# Reshaping a helical minibinder against a DUF503 protein

The starting design was a helical minibinder of 91 residues, set against a DUF503 domain-containing protein from a Myxococcales bacterium.

Target sequence: MFIGVLRLVFQIPGAASLKDRRRVVKSFKDRVRARFPVSIAEVGDLERYQVATLGVAIISGEAARCDEVLSAVSRAAAQANDAVLADVATEIIPFGAGGSSIRGGIEQALSRSSNTEEDT

Starting binder sequence: SLEAAIAELRKFLVGSYKAEVRDEKDPKKAAKYQAALDKAKTGSKEELLELADLAEEVVEEEKKKDPEEAEHYRAELRLIRRLKKKLANAN

Co-folded model of the target and the binder:
């Protein structure tokens, strides 16, 4: 299982108030939810009326699917009319039965019952 | 400084009440927000603090009507309270 994570930082130069900012951010979140099979939330800069940080997440059995969808979300963000995309960060995280690349707890230890537990 | 704290709160209140005037559909409420906007542009320290109290009330009422966006309203409340404290403590 793979978890794709995308962080988007927007500048909103037209926002003169937090109400203006809220409207722009909500509009973008709604457009993303309508077009893409992702979770999206605002995760930072909530007290700054001209900056917004959003997090996007997708789960897939294929890392390539996560990359494809998150790349499409990034392109949609870059095309926004009412905000300027200032920064993008992406990570695809292997998780679950794939084992040691994710420091799993009890389930990974149980699947490797003959081995020492791996913690770090 | 006192002057910087006044300017910061004034800028915030002018922006906030301008947005409320623009978006308000009830003519009676729109007139109330227009009066608040006009006072924010020229108001004294005490008048700005009163307008900030009104802004908190407006945000609390909007939060009750829009629980899906409660995090944004809580952030706005924190900002208002911080600006009021800065002004109250300024020398």

All structures here were computed, and the effect of each sequence change was inferred from those predictions rather than measured.

The binder sat with its first and fourth helices against a strongly basic helical stretch of the target. From helix 1, Ala19, Glu20 and Asp23 surrounded target Lys19. From helix 4, His72, Tyr73 and Glu76 gathered around target Arg22, while Glu71, Ala75, Arg78 and Arg82 faced the target loop carrying Leu46 and Glu47. Between helices 3 and 4, binder Glu69 formed a salt bridge with target Lys29.

## 1. F12W

Binder Phe12, in helix 1, only grazed target Leu18. Its replacement by tryptophan was predicted to worsen binding. The model could not place this design reliably, so the idea that the larger ring fitted poorly remains a guess.

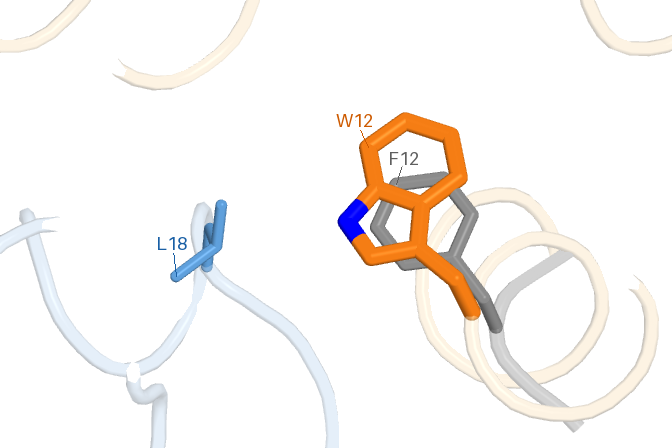
F12W beside target Leu18, with the old side chain in gray, the new one in orange and the target's residues in blue. These views use one predicted model apiece and draw its polar contacts as dashes; the text goes by what most predictions agree on, which may be fewer bonds.

## 2. R22L and E69L

Binder Arg22, in helix 1, paired with target Asp20 but lay near the like charge of target Arg23, while binder Glu69 paired with target Lys29. The computed verdict on the two leucines was strongly destabilizing for binding. No dependable arrangement emerged. Leucine cannot form either salt bridge, a plausible cost, although the two substitutions could not be separated.

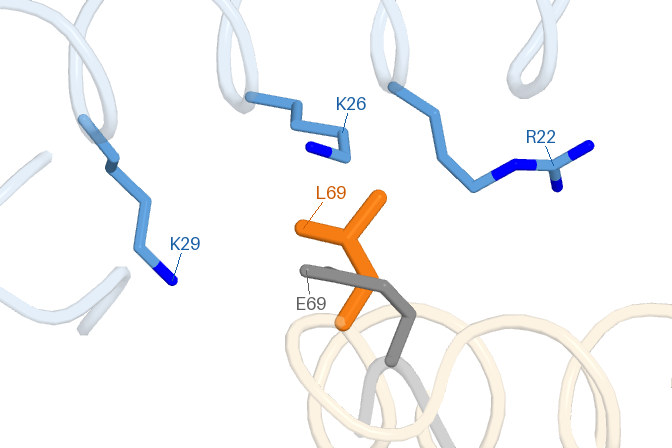
E69L with target Arg22, Lys26 and Lys29.

## 3. E20D

Binder Glu20, in helix 1, formed a salt bridge with target Lys19. The E20D variant was predicted to be a stronger binder and became the running best. Aspartate kept the bridge and also lay against the lysine, while binder Asp23 lost its hold there. The shorter, less flexible side chain may have presented the same charge more favorably.

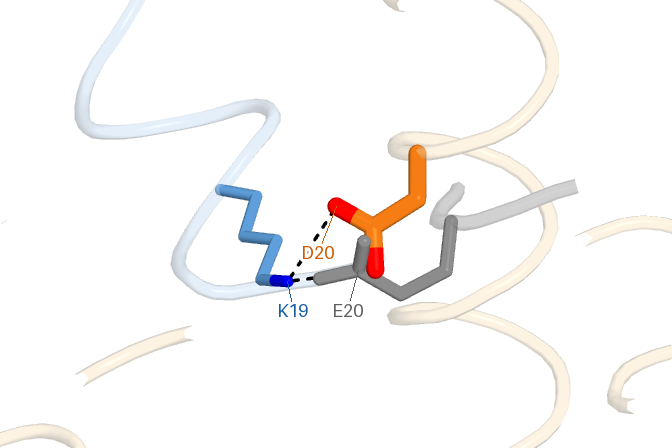
E20D with target Lys19.

## 4. H72N and R78N

In helix 4, binder His72 rested against target Arg22, and binder Arg78 paired with target Glu47. Together, these asparagines were predicted to improve binding, and both were carried forward. Asn72 stayed against target Arg22 and hydrogen-bonded to target Arg21 and Glu42, whereas Asn78 only brushed Glu47. An amide both donates and accepts hydrogen bonds, which suits a spot between opposite charges, but neither substitution was tested alone.

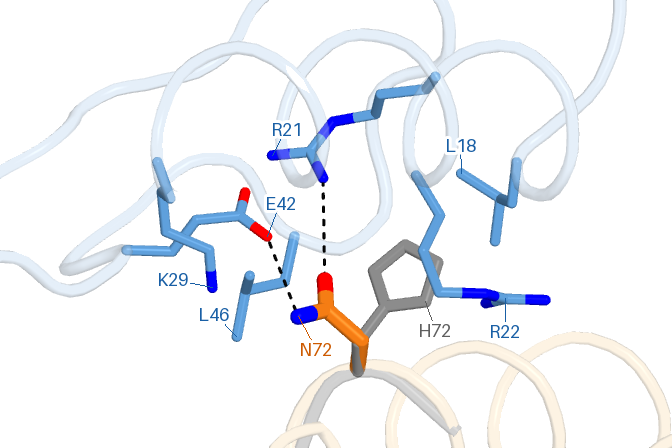
H72N among target Leu18, Arg21, Arg22, Lys29, Glu42 and Leu46.

## 5. G15N and S16A

In helix 1, binder Gly15 lightly met target Ala16 and Ser17, and binder Ser16 skimmed target Ser17 and Lys19. The pair was computed to be destabilizing for binding and was dropped. Asn15 leaned on target Ala16 and hydrogen-bonded to its backbone, while binder Ala16 just reached Ser17. Binder Asp20 and Glu76 no longer lay against target Lys19, though Asp23 returned to it. These mixed changes offered no clear explanation.

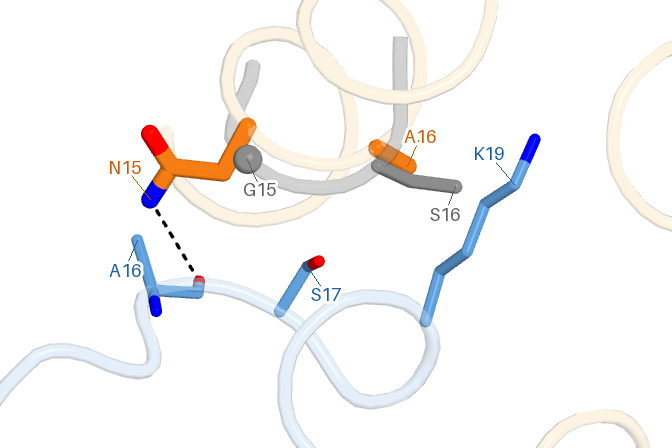
G15N and S16A with target Ala16, Ser17 and Lys19.

## 6. N78S

Binder Asn78 had only a glancing contact with target Glu47. With serine there, the design was predicted to bind about as well as the running best, which stayed unchanged. The hydroxyl formed a hydrogen bond to Glu47, but such a bond may gain little over the ones both groups can make with water.

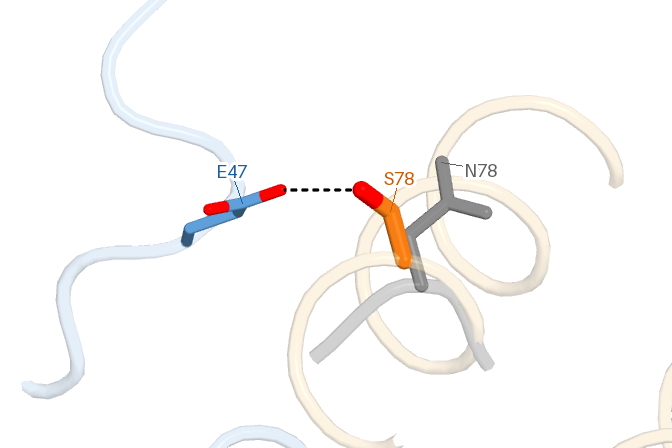
N78S with target Glu47.

## 7. E71T, E76H and R82K

All three positions lay in binder helix 4. Glu71 rested on target Leu46, Glu76 lay against target Leu18 and Lys19 and paired with target Arg22, and Arg82 paired with target Glu47. The combination was predicted to improve binding and became the running best.

Thr71 hardly reached Leu46, and Lys82 kept the bridge to Glu47. His76 stayed against Leu18 and hydrogen-bonded to target Arg22, as binder Asn72 now did too. At target Lys19, binder Asp23 regained its contact and salt bridge while binder Asp20 eased away. A histidine ring can cover a leucine while offering a nitrogen to an arginine, which may have helped, but the credit belonged to the set.

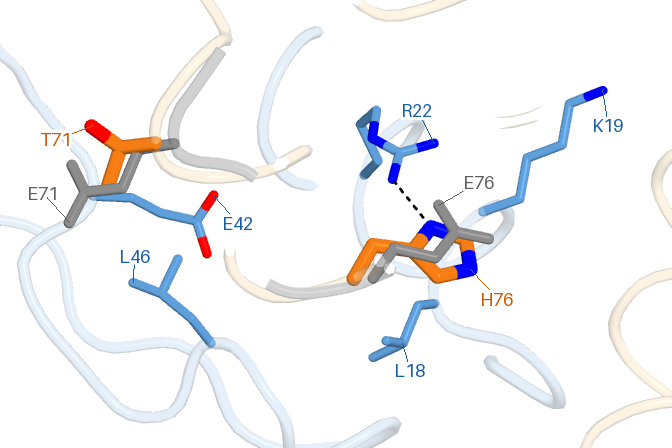
E76H and E71T with target Leu18, Lys19, Arg22, Glu42 and Leu46.

## 8. D66T and E69Q

In the binder loop, Asp66 grazed target Lys26, and Glu69 paired with target Lys29 while sitting near the like charge of Glu42. In the prediction, neutralizing both was severely destabilizing for binding. The complex could not be modelled with confidence. Both designs that removed Glu69 fared very poorly, suggesting that its charge mattered, although each included another substitution.

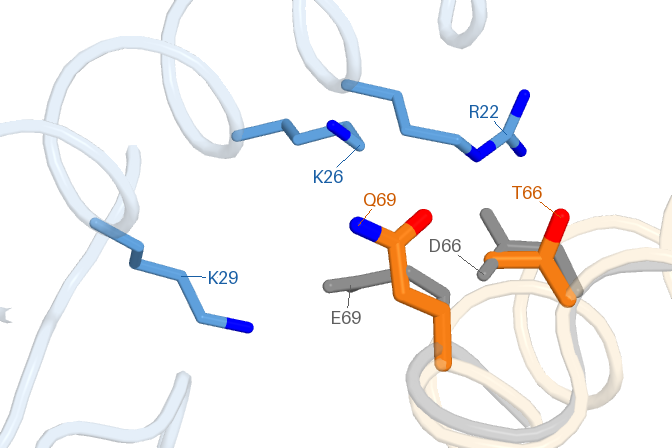
E69Q and D66T with target Arg22, Lys26 and Lys29.

## 9. F12W, E68Q and T71A

Binder Phe12 now rested against target Tyr49, loop residue Glu68 paired with target Arg33, and Thr71 skimmed target Leu46. As a variant of the running best, this design was a far weaker predicted binder. Its placement was too uncertain to read contacts from. Tryptophan had already been unfavorable alone, and losing another loop acid may have added to the cost.

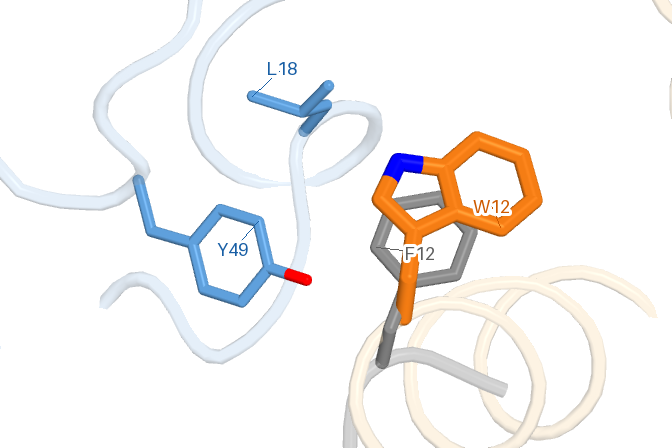
F12W with target Leu18 and Tyr49.

## 10. L79R

Binder Leu79, in helix 4, nestled against target Leu18 and Glu47. Arginine here was predicted to worsen binding. It reached the same residues but formed no salt bridge with Glu47, so it probably brought an unpaired charge to a spot better suited to a hydrocarbon. New contacts from binder Phe12 to target Leu18 and binder Asp66 to target Lys26 did not compensate.

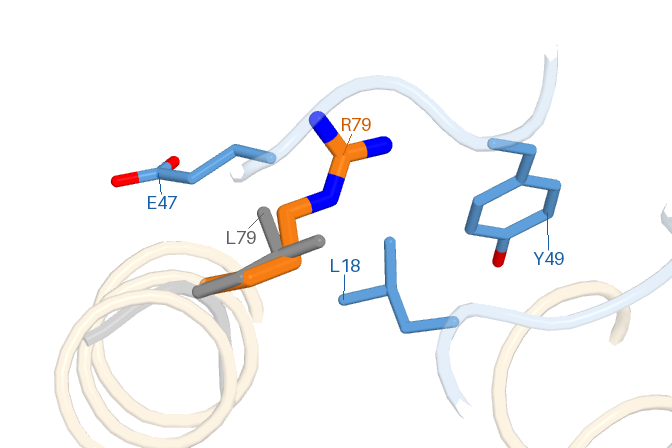
L79R with target Leu18, Glu47 and Tyr49.

## 11. N72Y and Y73L

Binder Asn72 hydrogen-bonded to target Arg22 and Glu42, and both it and binder Tyr73 lay against that arginine. The computed verdict on this pair was strongly destabilizing for binding. Tyr72 touched target Leu18 and Arg22 and bonded to the Leu18 backbone, but lost the asparagine's hydrogen bonds. Leu73 scarcely reached the arginine, and binder Asp23 let go of target Lys19. Either substitution could have disturbed the fit around target Arg22.

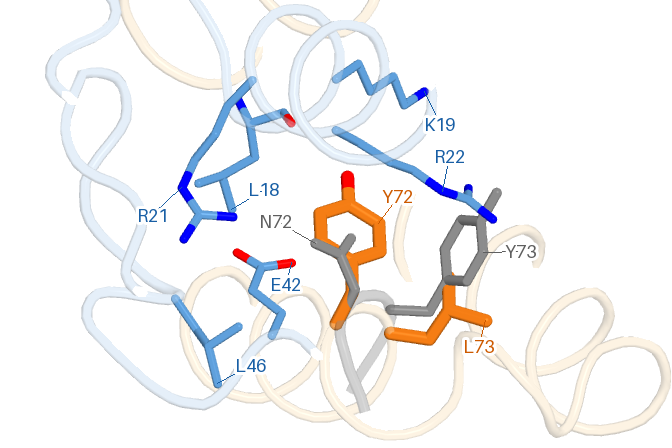
N72Y and Y73L with target Leu18, Lys19, Arg21, Arg22, Glu42 and Leu46.

## 12. N78S

Binder Asn78 still only brushed target Glu47. On the newer running best, the serine variant was again predicted to be about equally effective and was not kept. It hydrogen-bonded to Glu47, and binder Glu68 and Glu69 gained salt bridges to target Lys26. Position 78 seemed indifferent to the choice between these small polar residues.

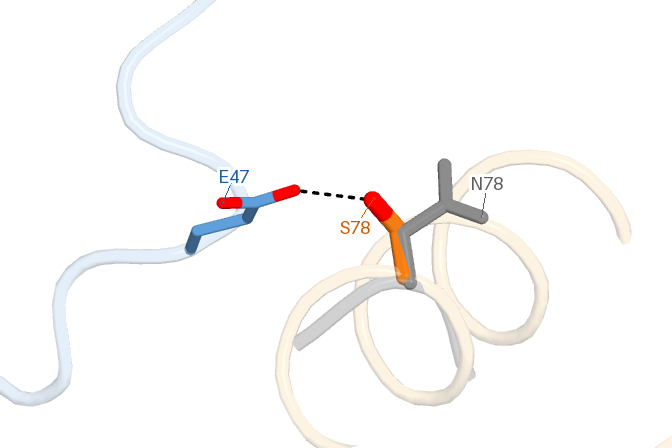
N78S beside target Glu47.

## 13. H76D

Binder His76 lay against target Leu18 and hydrogen-bonded to target Arg22. Aspartate in its place was predicted to worsen binding greatly. The model found no trustworthy arrangement. Negative charge alone was an unlikely cause, since glutamate had served here earlier. More probably, aspartate was too short to cover the leucine and engage the arginine together.

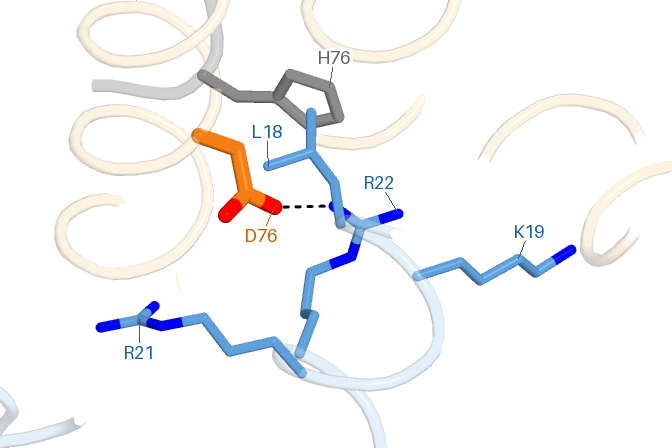
H76D with target Leu18, Lys19, Arg21 and Arg22.

## 14. K63F

Binder Lys63, in helix 3, had no consistent contact with the target. Phenylalanine was computed to be roughly neutral for binding, and the running best stood. The ring found no regular partner either, which probably explains the indifference, although nearby binder Asp66 gained a bridge to target Lys26.

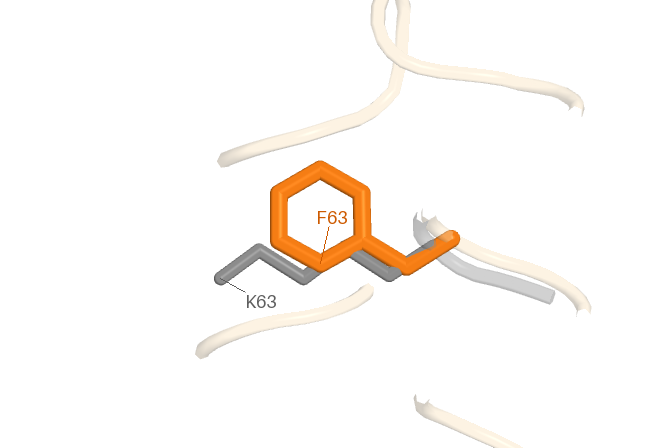
K63F, with no target residue near enough to be drawn.

## 15. N72D

Binder Asn72 linked target Arg22 and Glu42 through hydrogen bonds. The aspartate variant was predicted to be a weaker binder than the running best. Asp72 formed salt bridges with target Arg21 and Arg22, but lost the bond to Glu42 and set a negative charge beside it. With shape nearly unchanged, this suggested that the amide's ability to donate a hydrogen bond was worth more than the added bridges.

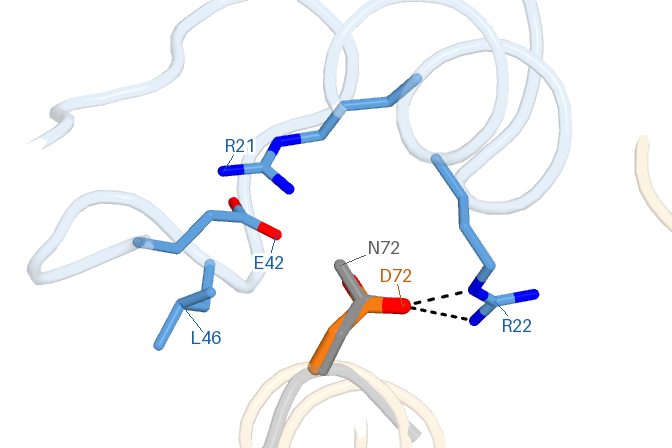
N72D with target Arg21, Arg22, Glu42 and Leu46.

## 16. K65E and N72E

Binder Lys65, in helix 3, had no lasting target contact, while Asn72 joined target Arg22 and Glu42. The two glutamates were predicted to worsen binding sharply. Glu65 found no steady partner. Glu72 paired with target Arg22 and leaned on Leu46, and binder Asp23 lost target Lys19. Like tyrosine and aspartate, glutamate at 72 gave up the bond to Glu42, a likely cost, although K65E may have contributed.

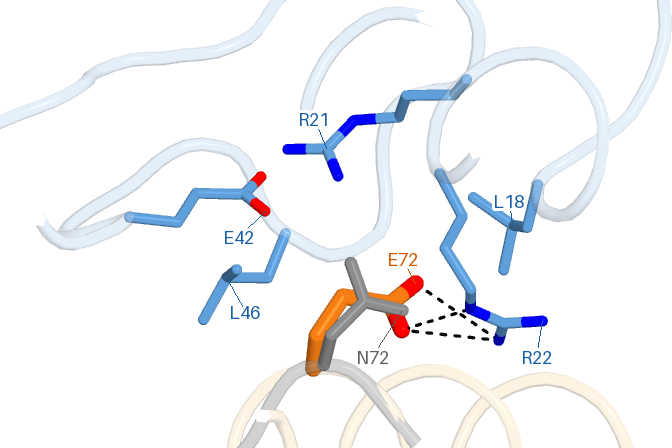
N72E with target Leu18, Arg21, Arg22, Glu42 and Leu46.

## The overall best and what the target favors

Design 7 was the overall best, carrying E20D, E71T, H72N, E76H, R78N and R82K. It was predicted to bind far better than the start, and its interface was modelled with confidence.

Final binder sequence: SLEAAIAELRKFLVGSYKADVRDEKDPKKAAKYQAALDKAKTGSKEELLELADLAEEVVEEEKKKDPEEATNYRAHLNLIRKLKKKLANAN

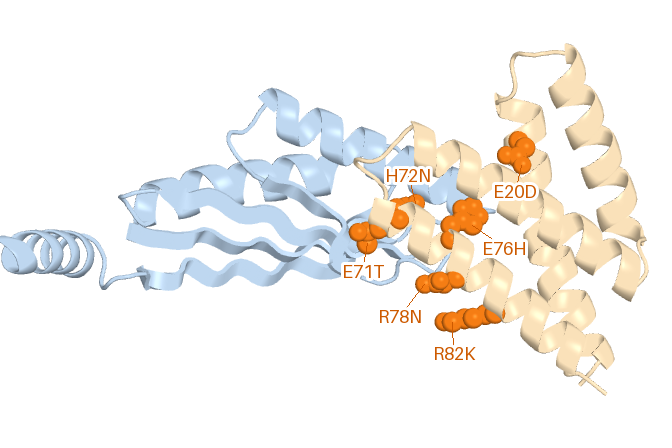
The final complex, with the target in pale blue, the binder in pale orange and the side chains that differ from the start as orange spheres.

The predictions favored a binder that surrounded target Arg22 with neutral side chains. Position 72 did best with a compact amide that could bond to both that arginine and target Glu42. Binder Tyr73 lay alongside, and position 76 called for enough reach to meet target Leu18 as well, which histidine supplied. Binder Ala75 and Leu79 provided nonpolar contact with target Leu46 and Leu18, and Phe12 met target Tyr49.

Charge pairs ringed this center. Binder Asp20 and Asp23 faced target Lys19, binder Glu62 reached target Lys19 and Arg22, and loop residues Glu68 and Glu69 met target Arg33 and Lys29. In the opposite sense, binder Arg22 and Lys82 paired with target Asp20 and Glu47. Positions 63 and 78 tolerated the alternatives tried.

The predictions argued against tryptophan at 12, an acid at 72, aspartate at 76 and arginine at 79. Less certainly, because the substitutions came in groups, they also argued against neutralizing the loop acids or introducing tyrosine at 72 with leucine at 73. Basic as this target surface was, the predictions favored acids around the rim and well-fitted neutral residues at the center.